# Reshaping a minibinder for a DUF4296 protein

The starting design is a 91-residue minibinder that lays its second and third helices across a mostly helical target, a DUF4296 domain-containing protein from *Candidatus* Thermokryptus mobilis.

The target sequence, possibly one domain of the protein: MGFKWVCCLIFLALFFSCRSGKGKSDDKFVEVYGEVLLLSEKFSSDSLLLKAKVDSLLKSKKMSYQQFDSLSRVYSENPKRWVEFFDKVKRYIDEKSSNASRNR

The starting binder: MLERLRRFLRRLLRRLRRTENPDEIIITPFIELQVFALEVISENPDLSEEEAEVAASIFDFATRTFVRFLRGEDPPEIAEEILEFLRREAQ

Folding the sequences together gives this model.
Amino acid sequence: MGFKWVCCLIFLALFFSCRSGKGKSDDKFVEVYGEVLLLSEKFSSDSLLLKAKVDSLLKSKKMSYQQFDSLSRVYSENPKRWVEFFDKVKRYIDEKSSNASRNR
Amino acid sequence: MLERLRRFLRRLLRRLRRTENPDEIIITPFIELQVFALEVISENPDLSEEEAEVAASIFDFATRTFVRFLRGEDPPEIAEEILEFLRREAQ
């Protein structure tokens, strides 16, 4: 009885962690999307290098092009969610650009 | 917002018509539409539902065509789709 209740609570916590993991996935995707935009701006004149850079980035984040596309579509299908997501991407880019300016 | 977006799209389309490289025709809209969205959100954080819906659909198109390009789909074909899309949305 108590062991089964403890297992249920652990399972529910893991289930909520999976939901929070989806929240962590959202933060990961914010970072990935922001990095793709930064790479695109930096290497906009060299499309072959840009493709290589984005491919390397996605591999390092263990994300396929299909997953990237699917995730971006999830946000674009809900306008309120898209605004919230893009605000996070903006904050990520602003923070990274500010640090790069200082370090330059 | 919609009229500002249409003016922006017309300027972007005018720029792209002078561009011969199909890769640039794909990459430039992806960047420029995101920069526009960043500016709009920064200035008007309370977009109407209609405005957000239009922006999100254009964002989706730009992202999806960019992903097709990254996956190795034919650049001239994608570029033509982008030019057609922008022409329609700029009307």
């Amino acid at each position: 009885m108590g062991f089964k209740w403890v297992c249920c609570l652990i399972f529910l916590a893991l289930f909520f962690s999976c939901r929070s993991g989806k929240g962590k996935s959202d933060d990961k995707f914010v970072e990935v999307y922001g990095e793709v935009l930064l790479l695109s701006e930096k290497f906009s004149s060299d499309s072959l290098l840009l493709k290589a850079k984005v491919d390397s980035l996605l591999k390092s984040k263990k994300m396929s092009y299909q997953q990237f596309d699917s995730l971006s579509r999830v946000y674009s299908e809900n306008p309120k969610r898209w605004v919230e997501f893009f605000d996070k991407v903006k904050r990520y880019i602003d923070e990274k650009s500010s640090n790069a300016s200082r370090n330059r | 917002m919609l009229e500002r977006l249409r003016r922006f799209l017309r300027r972007l389309l005018r720029r792209l018509r002078r561009t011969e490289n199909p890769d640039e025709i794909i990459i430039t809209p992806f960047i420029e539409l995101q920069v526009f969205a960043l500016e709009v959100i920064s200035e008007n954080p309370d977009l109407s539902e209609e405005e957000a819906e239009v922006a999100a659909s254009i964002f989706d198109f730009a992202t999806r065509t960019f992903v097709r390009f990254l996956r190795g789909e034919d650049p001239p074909e994608i570029a033509e789709e982008i030019l057609e899309f922008l022409r329609r949305e700029a009307q």

Binder helix 2 runs past the target's Ser47, Leu37 and Phe86, while helix 3 stretches from the target's Pro79 and Trp82 to its Tyr65 and Lys51. Nothing here was measured: all structures and effects on binding are computed. Each round mutates the binder and compares it with the reference, the best design so far.

## Phe69Leu and Leu70Val

How do Phe69Leu and Leu70Val rate for predicted binding? Harmful, most likely.

Both side chains shrink. Leu69 loses the target's Ser47 and Val70 its Val54, suggesting that this end of helix 3 needs more reach. The binder's Asp60 also loses its salt bridge to target Arg73.

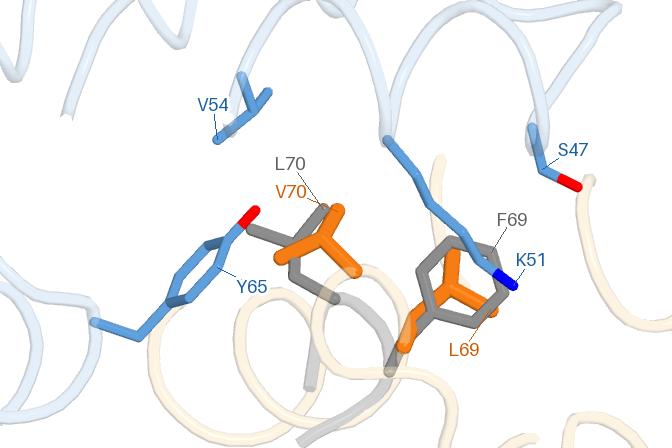
Phe69Leu and Leu70Val near target Ser47, Lys51, Val54 and Tyr65, with old side chains gray, new ones orange and target residues blue. The close-ups each come from a single predicted structure, whose polar contacts are dashed; the text goes by what most predictions agree on, which may be fewer bonds.

## Leu38Arg and Phe69Trp

What would you anticipate from Leu38Arg with Phe69Trp? A predicted improvement, and the pair joins the reference.

Arg38 keeps leucine's packing against target Phe86 and Lys90. Trp69 retains the target's Ser47 and Lys51, reaches its Leu50 and adds a backbone hydrogen bond with Lys51. The larger ring plausibly helps, though either mutation could be responsible.

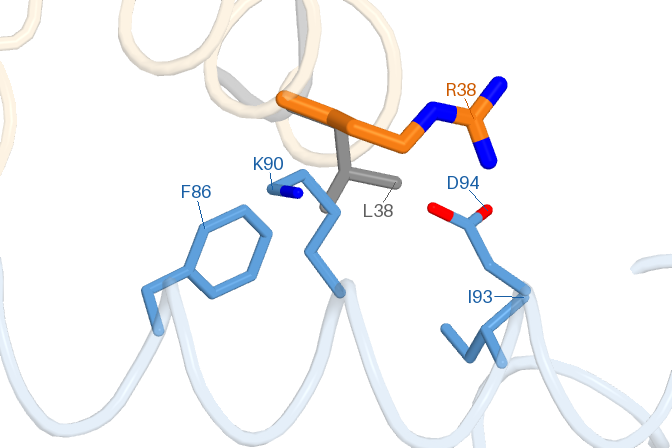
Leu38Arg beside target Phe86, Lys90, Ile93 and Asp94.

## Phe59Val and Asp60Arg

Do Phe59Val and Asp60Arg push predicted affinity up or down? Neither, it seems, so the reference stays.

Val59 holds target Trp82 and Phe86 but lets go of Tyr33, Ser76 and Phe85. Arg60 gives up the salt bridge to target Arg73 and hydrogen-bonds to the backbone of Ser76. The contacts don't explain why these losses cost so little.

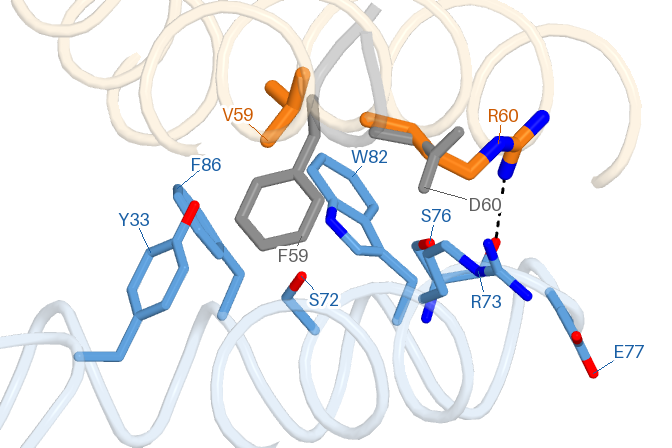
Phe59Val and Asp60Arg with target Tyr33, Arg73, Ser76, Trp82 and Phe86.

## Phe30Glu and Arg71Leu

Where does Phe30Glu with Arg71Leu land relative to the reference? Below it, in the prediction.

Phe30 covers target Tyr33, Val36, Leu37 and Ser40, whereas glutamate only hydrogen-bonds to Tyr33. Leu71 still rests on target Tyr65, so the likelier cost is replacing a ring with a charge on a largely oily patch.

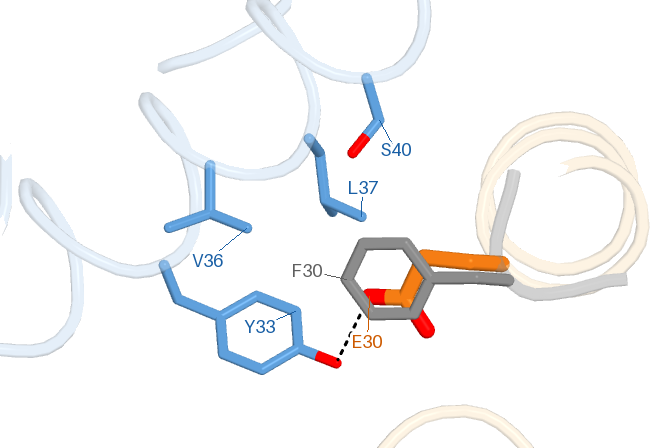
Phe30Glu with target Tyr33, Val36, Leu37 and Ser40.

## Glu53Arg and Val67Ala

Are Glu53Arg and Val67Ala good or bad for modelled binding? Bad, most likely.

Arg53 sits on target Pro79 as glutamate did. Ala67 keeps the target's Asp69 but falls short of its Tyr65 and Phe68. That lost aromatic packing may be the cause, though the charge reversal could contribute.

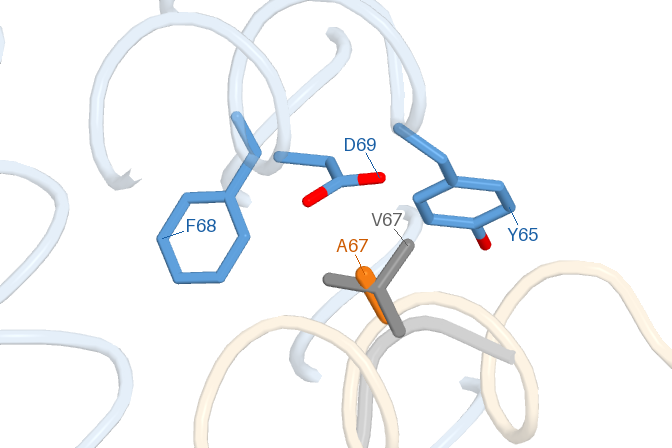
Val67Ala with target Tyr65, Phe68 and Asp69.

## Ile41Leu and Ala55Leu

If you tried Ile41Leu and Ala55Leu, what would you expect? Better predicted binding, and both are carried forward.

The partners are unchanged: position 41 meets target Phe86, and position 55 target Trp82. Leucines may fit these rings more snugly, but the contacts alone don't account for the gain.

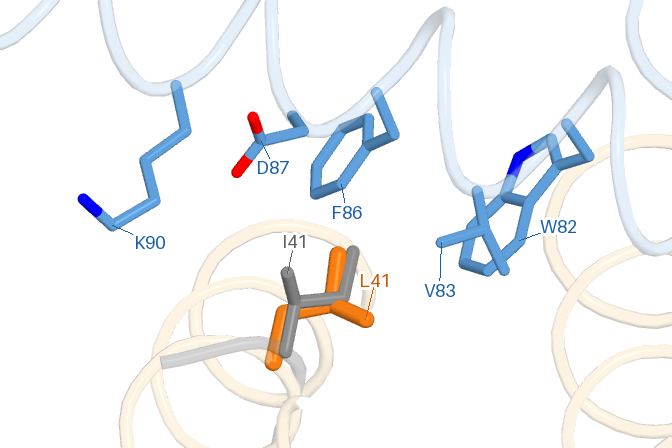
Ile41Leu near target Trp82, Val83, Phe86 and Lys90.

## Phe30Ala and Phe59Leu

Which way do Phe30Ala and Phe59Leu move computed affinity? Sharply down.

Ala30 abandons the ring's patch and merely grazes target Leu37. Leu59 loses target Tyr33 but keeps Trp82 and Phe86. Since valine was tolerated at 59 earlier, suspicion falls mainly on position 30.

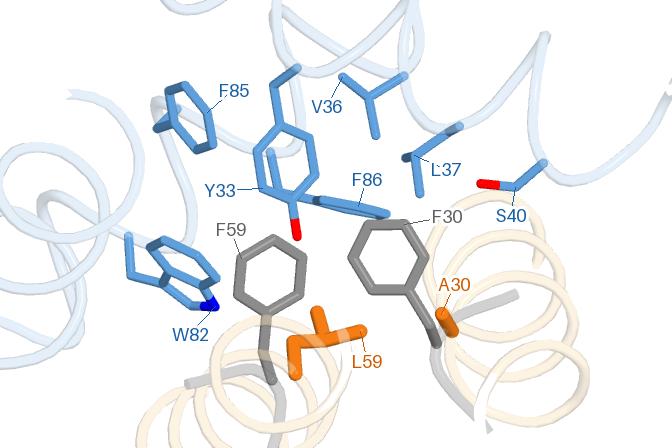
Phe30Ala and Phe59Leu with target Tyr33, Leu37, Trp82 and Phe86.

## Glu53Ala and Phe59Val

How does Glu53Ala with Phe59Val compare with the reference? On par in the model, and neither is kept.

Ala53 still touches target Pro79. Val59 again loses target Tyr33 while holding Trp82 and Phe86, and the binder's Leu41 picks up target Trp82 and Val83, perhaps compensating.

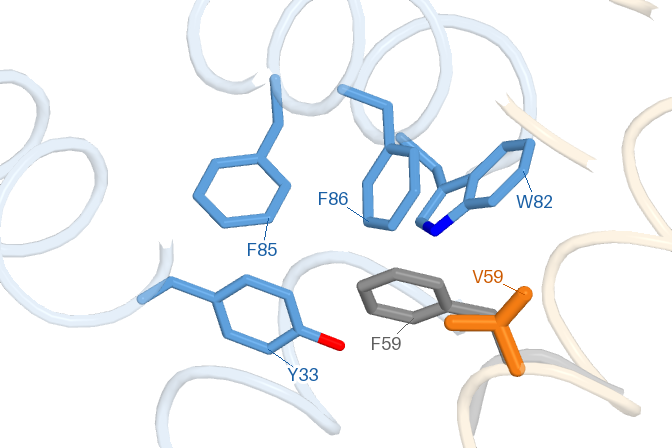
Phe59Val with target Tyr33, Trp82, Phe85 and Phe86.

## Glu53Leu and Arg71Ile

How would you rate Glu53Leu and Arg71Ile? Most likely neutral for predicted binding, leaving the reference in place.

Leu53 takes over the contact with target Pro79, and Ile71 keeps target Tyr65 while dropping Gln66. Neither contact appears to need the original charge.

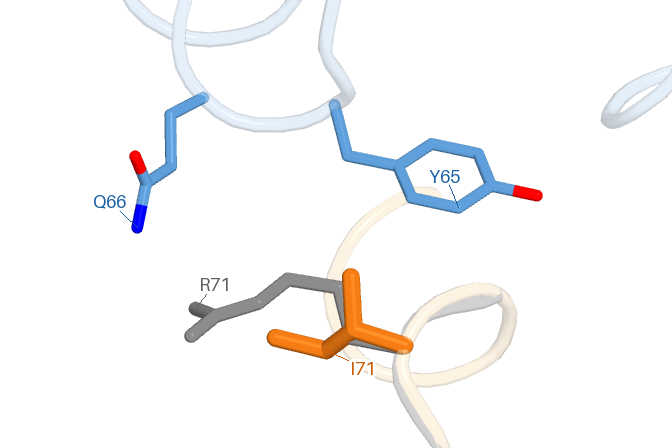
Arg71Ile beside target Tyr65 and Gln66.

## Phe59Ser and Asp60Gln

What should Phe59Ser and Asp60Gln do to binding? Essentially nothing, the model predicts, so the reference stands.

Ser59 retains only target Trp82. Gln60 trades the salt bridge to target Arg73 for a hydrogen bond to Ser72, and the binder's Gln34 gains one to target Tyr33. These bonds may offset the missing ring.

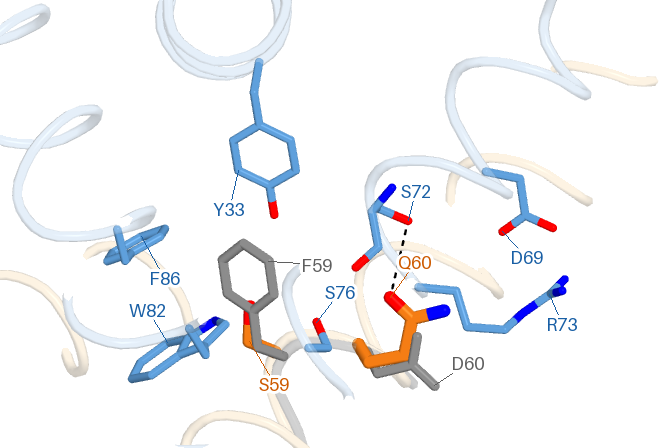
Phe59Ser and Asp60Gln with target Tyr33, Ser72, Arg73, Trp82 and Phe86.

## Val67Thr and Leu70Met

Do Val67Thr and Leu70Met raise or lower expected affinity? Apparently neither, and they are set aside.

Threonine, shaped much like valine, keeps target Tyr65 and Asp69, though it loses Phe68. Met70 preserves leucine's contacts with target Lys51, Val54 and Tyr65. Similar size seems sufficient here.

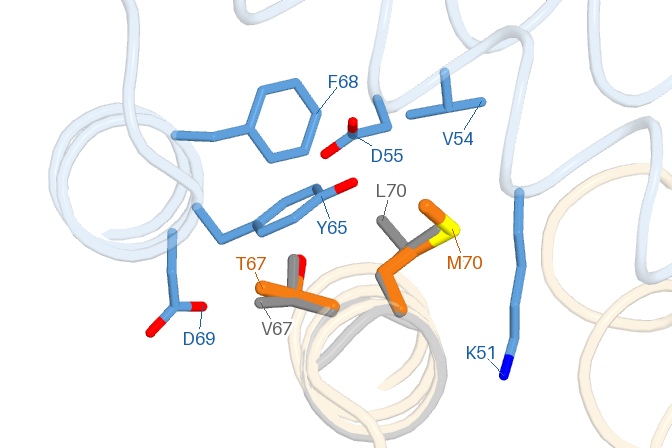
Val67Thr and Leu70Met with target Lys51, Val54, Tyr65, Phe68 and Asp69.

## Phe30Trp and Glu49Asp

Where does Phe30Trp with Glu49Asp rank? Level with the reference in predicted binding, so nothing changes.

Trp30 loses target Val36 but covers Tyr33 and Leu37 and hydrogen-bonds to Ser40. Another aromatic ring apparently serves where glutamate and alanine did not. Either acid at 49 only brushes the target around Pro79.

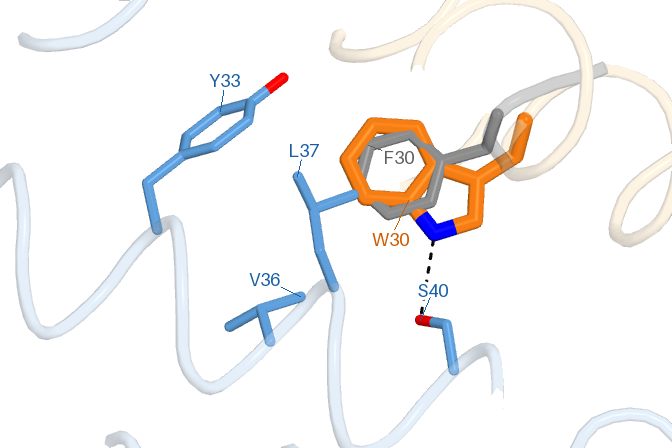
Phe30Trp with target Tyr33, Val36, Leu37 and Ser40.

## Val35Arg and Asp60Tyr

What is the computed verdict on Val35Arg and Asp60Tyr? Beneficial, most likely, and this becomes the reference.

Valine hardly reached target Glu41, but Arg35 forms a salt bridge with it. Tyr60 gives up aspartate's salt bridge, lies against target Asp69, Ser72 and Arg73, and hydrogen-bonds to that Asp69. The binder's Arg64 also no longer crowds the like-charged target Arg73. Both mutations plausibly contribute.

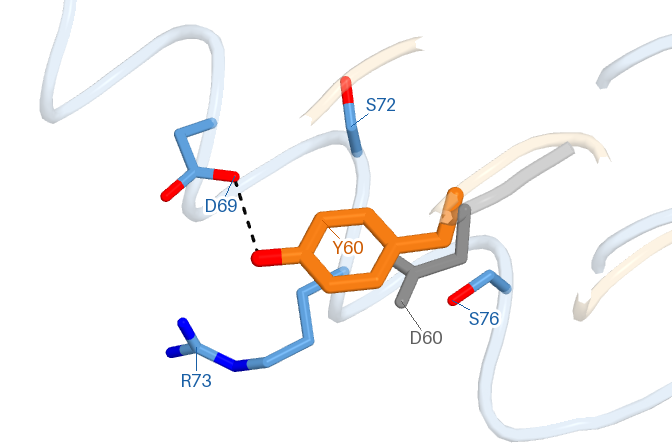
Asp60Tyr with target Asp69, Ser72, Arg73 and Ser76.

## Ile27Gln and Leu55Glu

What outcome would you anticipate for Ile27Gln with Leu55Glu? A large predicted decline.

Ile27 nestles against target Ser44, Ser47 and Leu50, while glutamine scarcely meets Ser47. Glu55 puts a charge against target Trp82, and the whole binder shifts. Making these hydrophobic contacts polar probably unsettles the fit.

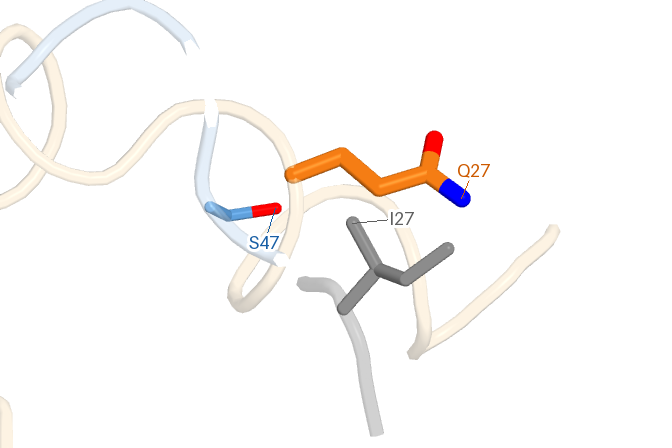
Ile27Gln near target Ser47, with the old binder laid onto the new pose.

## Leu55Met and Ala56Ile

Do Leu55Met and Ala56Ile send modelled affinity up or down? Far down.

Met55 stays on target Trp82, and Ile56 adds target Pro79 to alanine's Ser76 and Trp82. Farther along helix 3, however, Phe59, Tyr60 and Thr63 lose their packing on target Ser72, Asp69 and Phe68, respectively. The bulkier isoleucine may wedge the helix away, though methionine could share the blame.

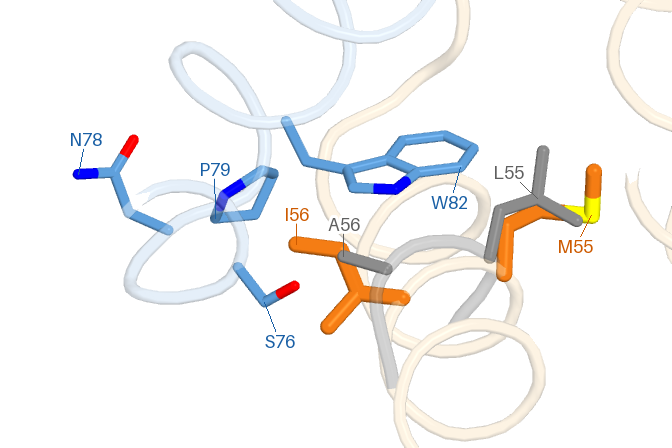
Leu55Met and Ala56Ile with target Ser76, Asn78, Pro79 and Trp82.

## Phe59Gln and Thr63Asn

Where do Phe59Gln and Thr63Asn leave the binder relative to the reference? Far below it, by prediction.

Phe59 lies among the target's aromatic rings, and Thr63 hydrogen-bonds to target Tyr33 while touching Phe68 and Ser72. The model cannot place the variant reliably, so its contacts are unknown. Earlier tolerance of serine at 59 points toward Thr63Asn or the combination, although that was on an older reference.

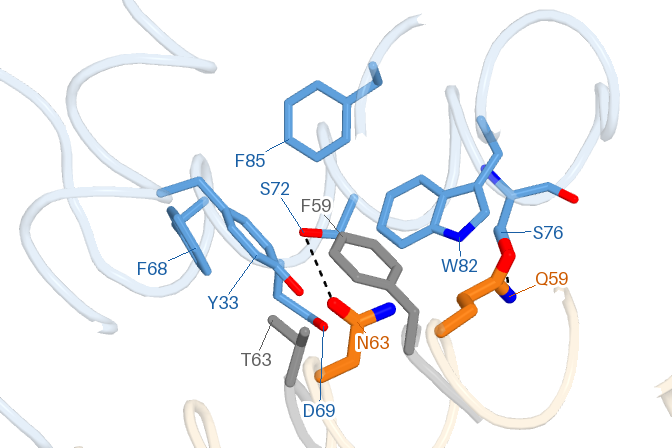
Phe59Gln and Thr63Asn with target Tyr33, Phe68, Ser72 and Trp82.

## Phe66His and Trp69Asp

How do Phe66His and Trp69Asp score for expected binding? Most likely very harmful.

His66 leaves target Leu50 for a hydrogen bond to Ser40. Aspartate at binder position 69 loses tryptophan's packing and backbone hydrogen bond, and only skims target Lys51 despite its opposite charge. Taking both large rings off target Leu50 is the probable cost.

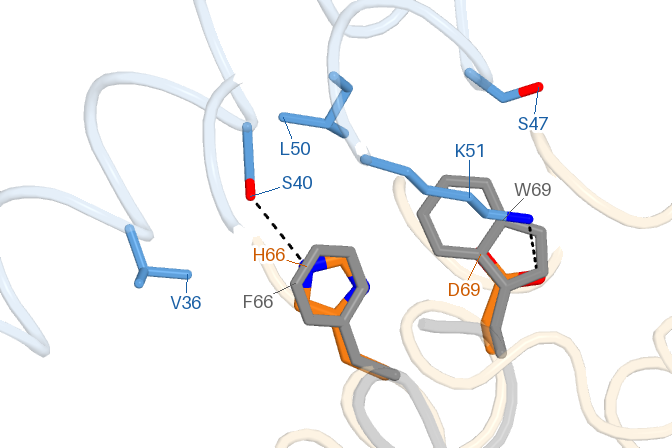
Phe66His and Trp69Asp with target Ser40, Ser47, Leu50 and Lys51.

## What this target wants

The best design carries Val35Arg, Leu38Arg, Ile41Leu, Ala55Leu, Asp60Tyr and Phe69Trp. Its predicted binding is far better than the start's, and its interface is modelled with confidence.

Its sequence: MLERLRRFLRRLLRRLRRTENPDEIIITPFIELQRFAREVLSENPDLSEEEAEVLASIFYFATRTFVRWLRGEDPPEIAEEILEFLRREAQ

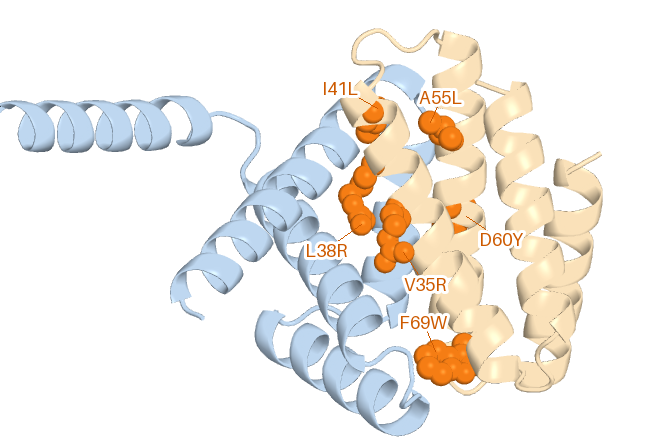
The final complex, with the target pale blue, the binder pale orange and side chains that differ from the start as orange spheres.

Because mutations came in pairs, individual roles remain inferences. The predictions favor broad hydrophobic coverage: an aromatic at binder position 30 over target Tyr33 and Leu37, and Ile27, Phe66 and Trp69 around target Leu50. They also favor leucines at 41 and 55 against target Phe86 and Trp82, a valine-sized residue at 67, and leucine or methionine at 70.

Among polar contacts, the favored design has Arg35 and Arg38 pairing with target Glu41, Tyr60 bonding to target Asp69, and Thr63 to target Tyr33. Binder positions 53 and 71 accept some uncharged replacements, and 59 can shrink in some pairings despite its many neighbors.

The models advise against stripping the rings from 30 or 69, making 27 and 55 polar together, enlarging Ala56 alongside a change at 55, or replacing Phe59 and Thr63 together with amides.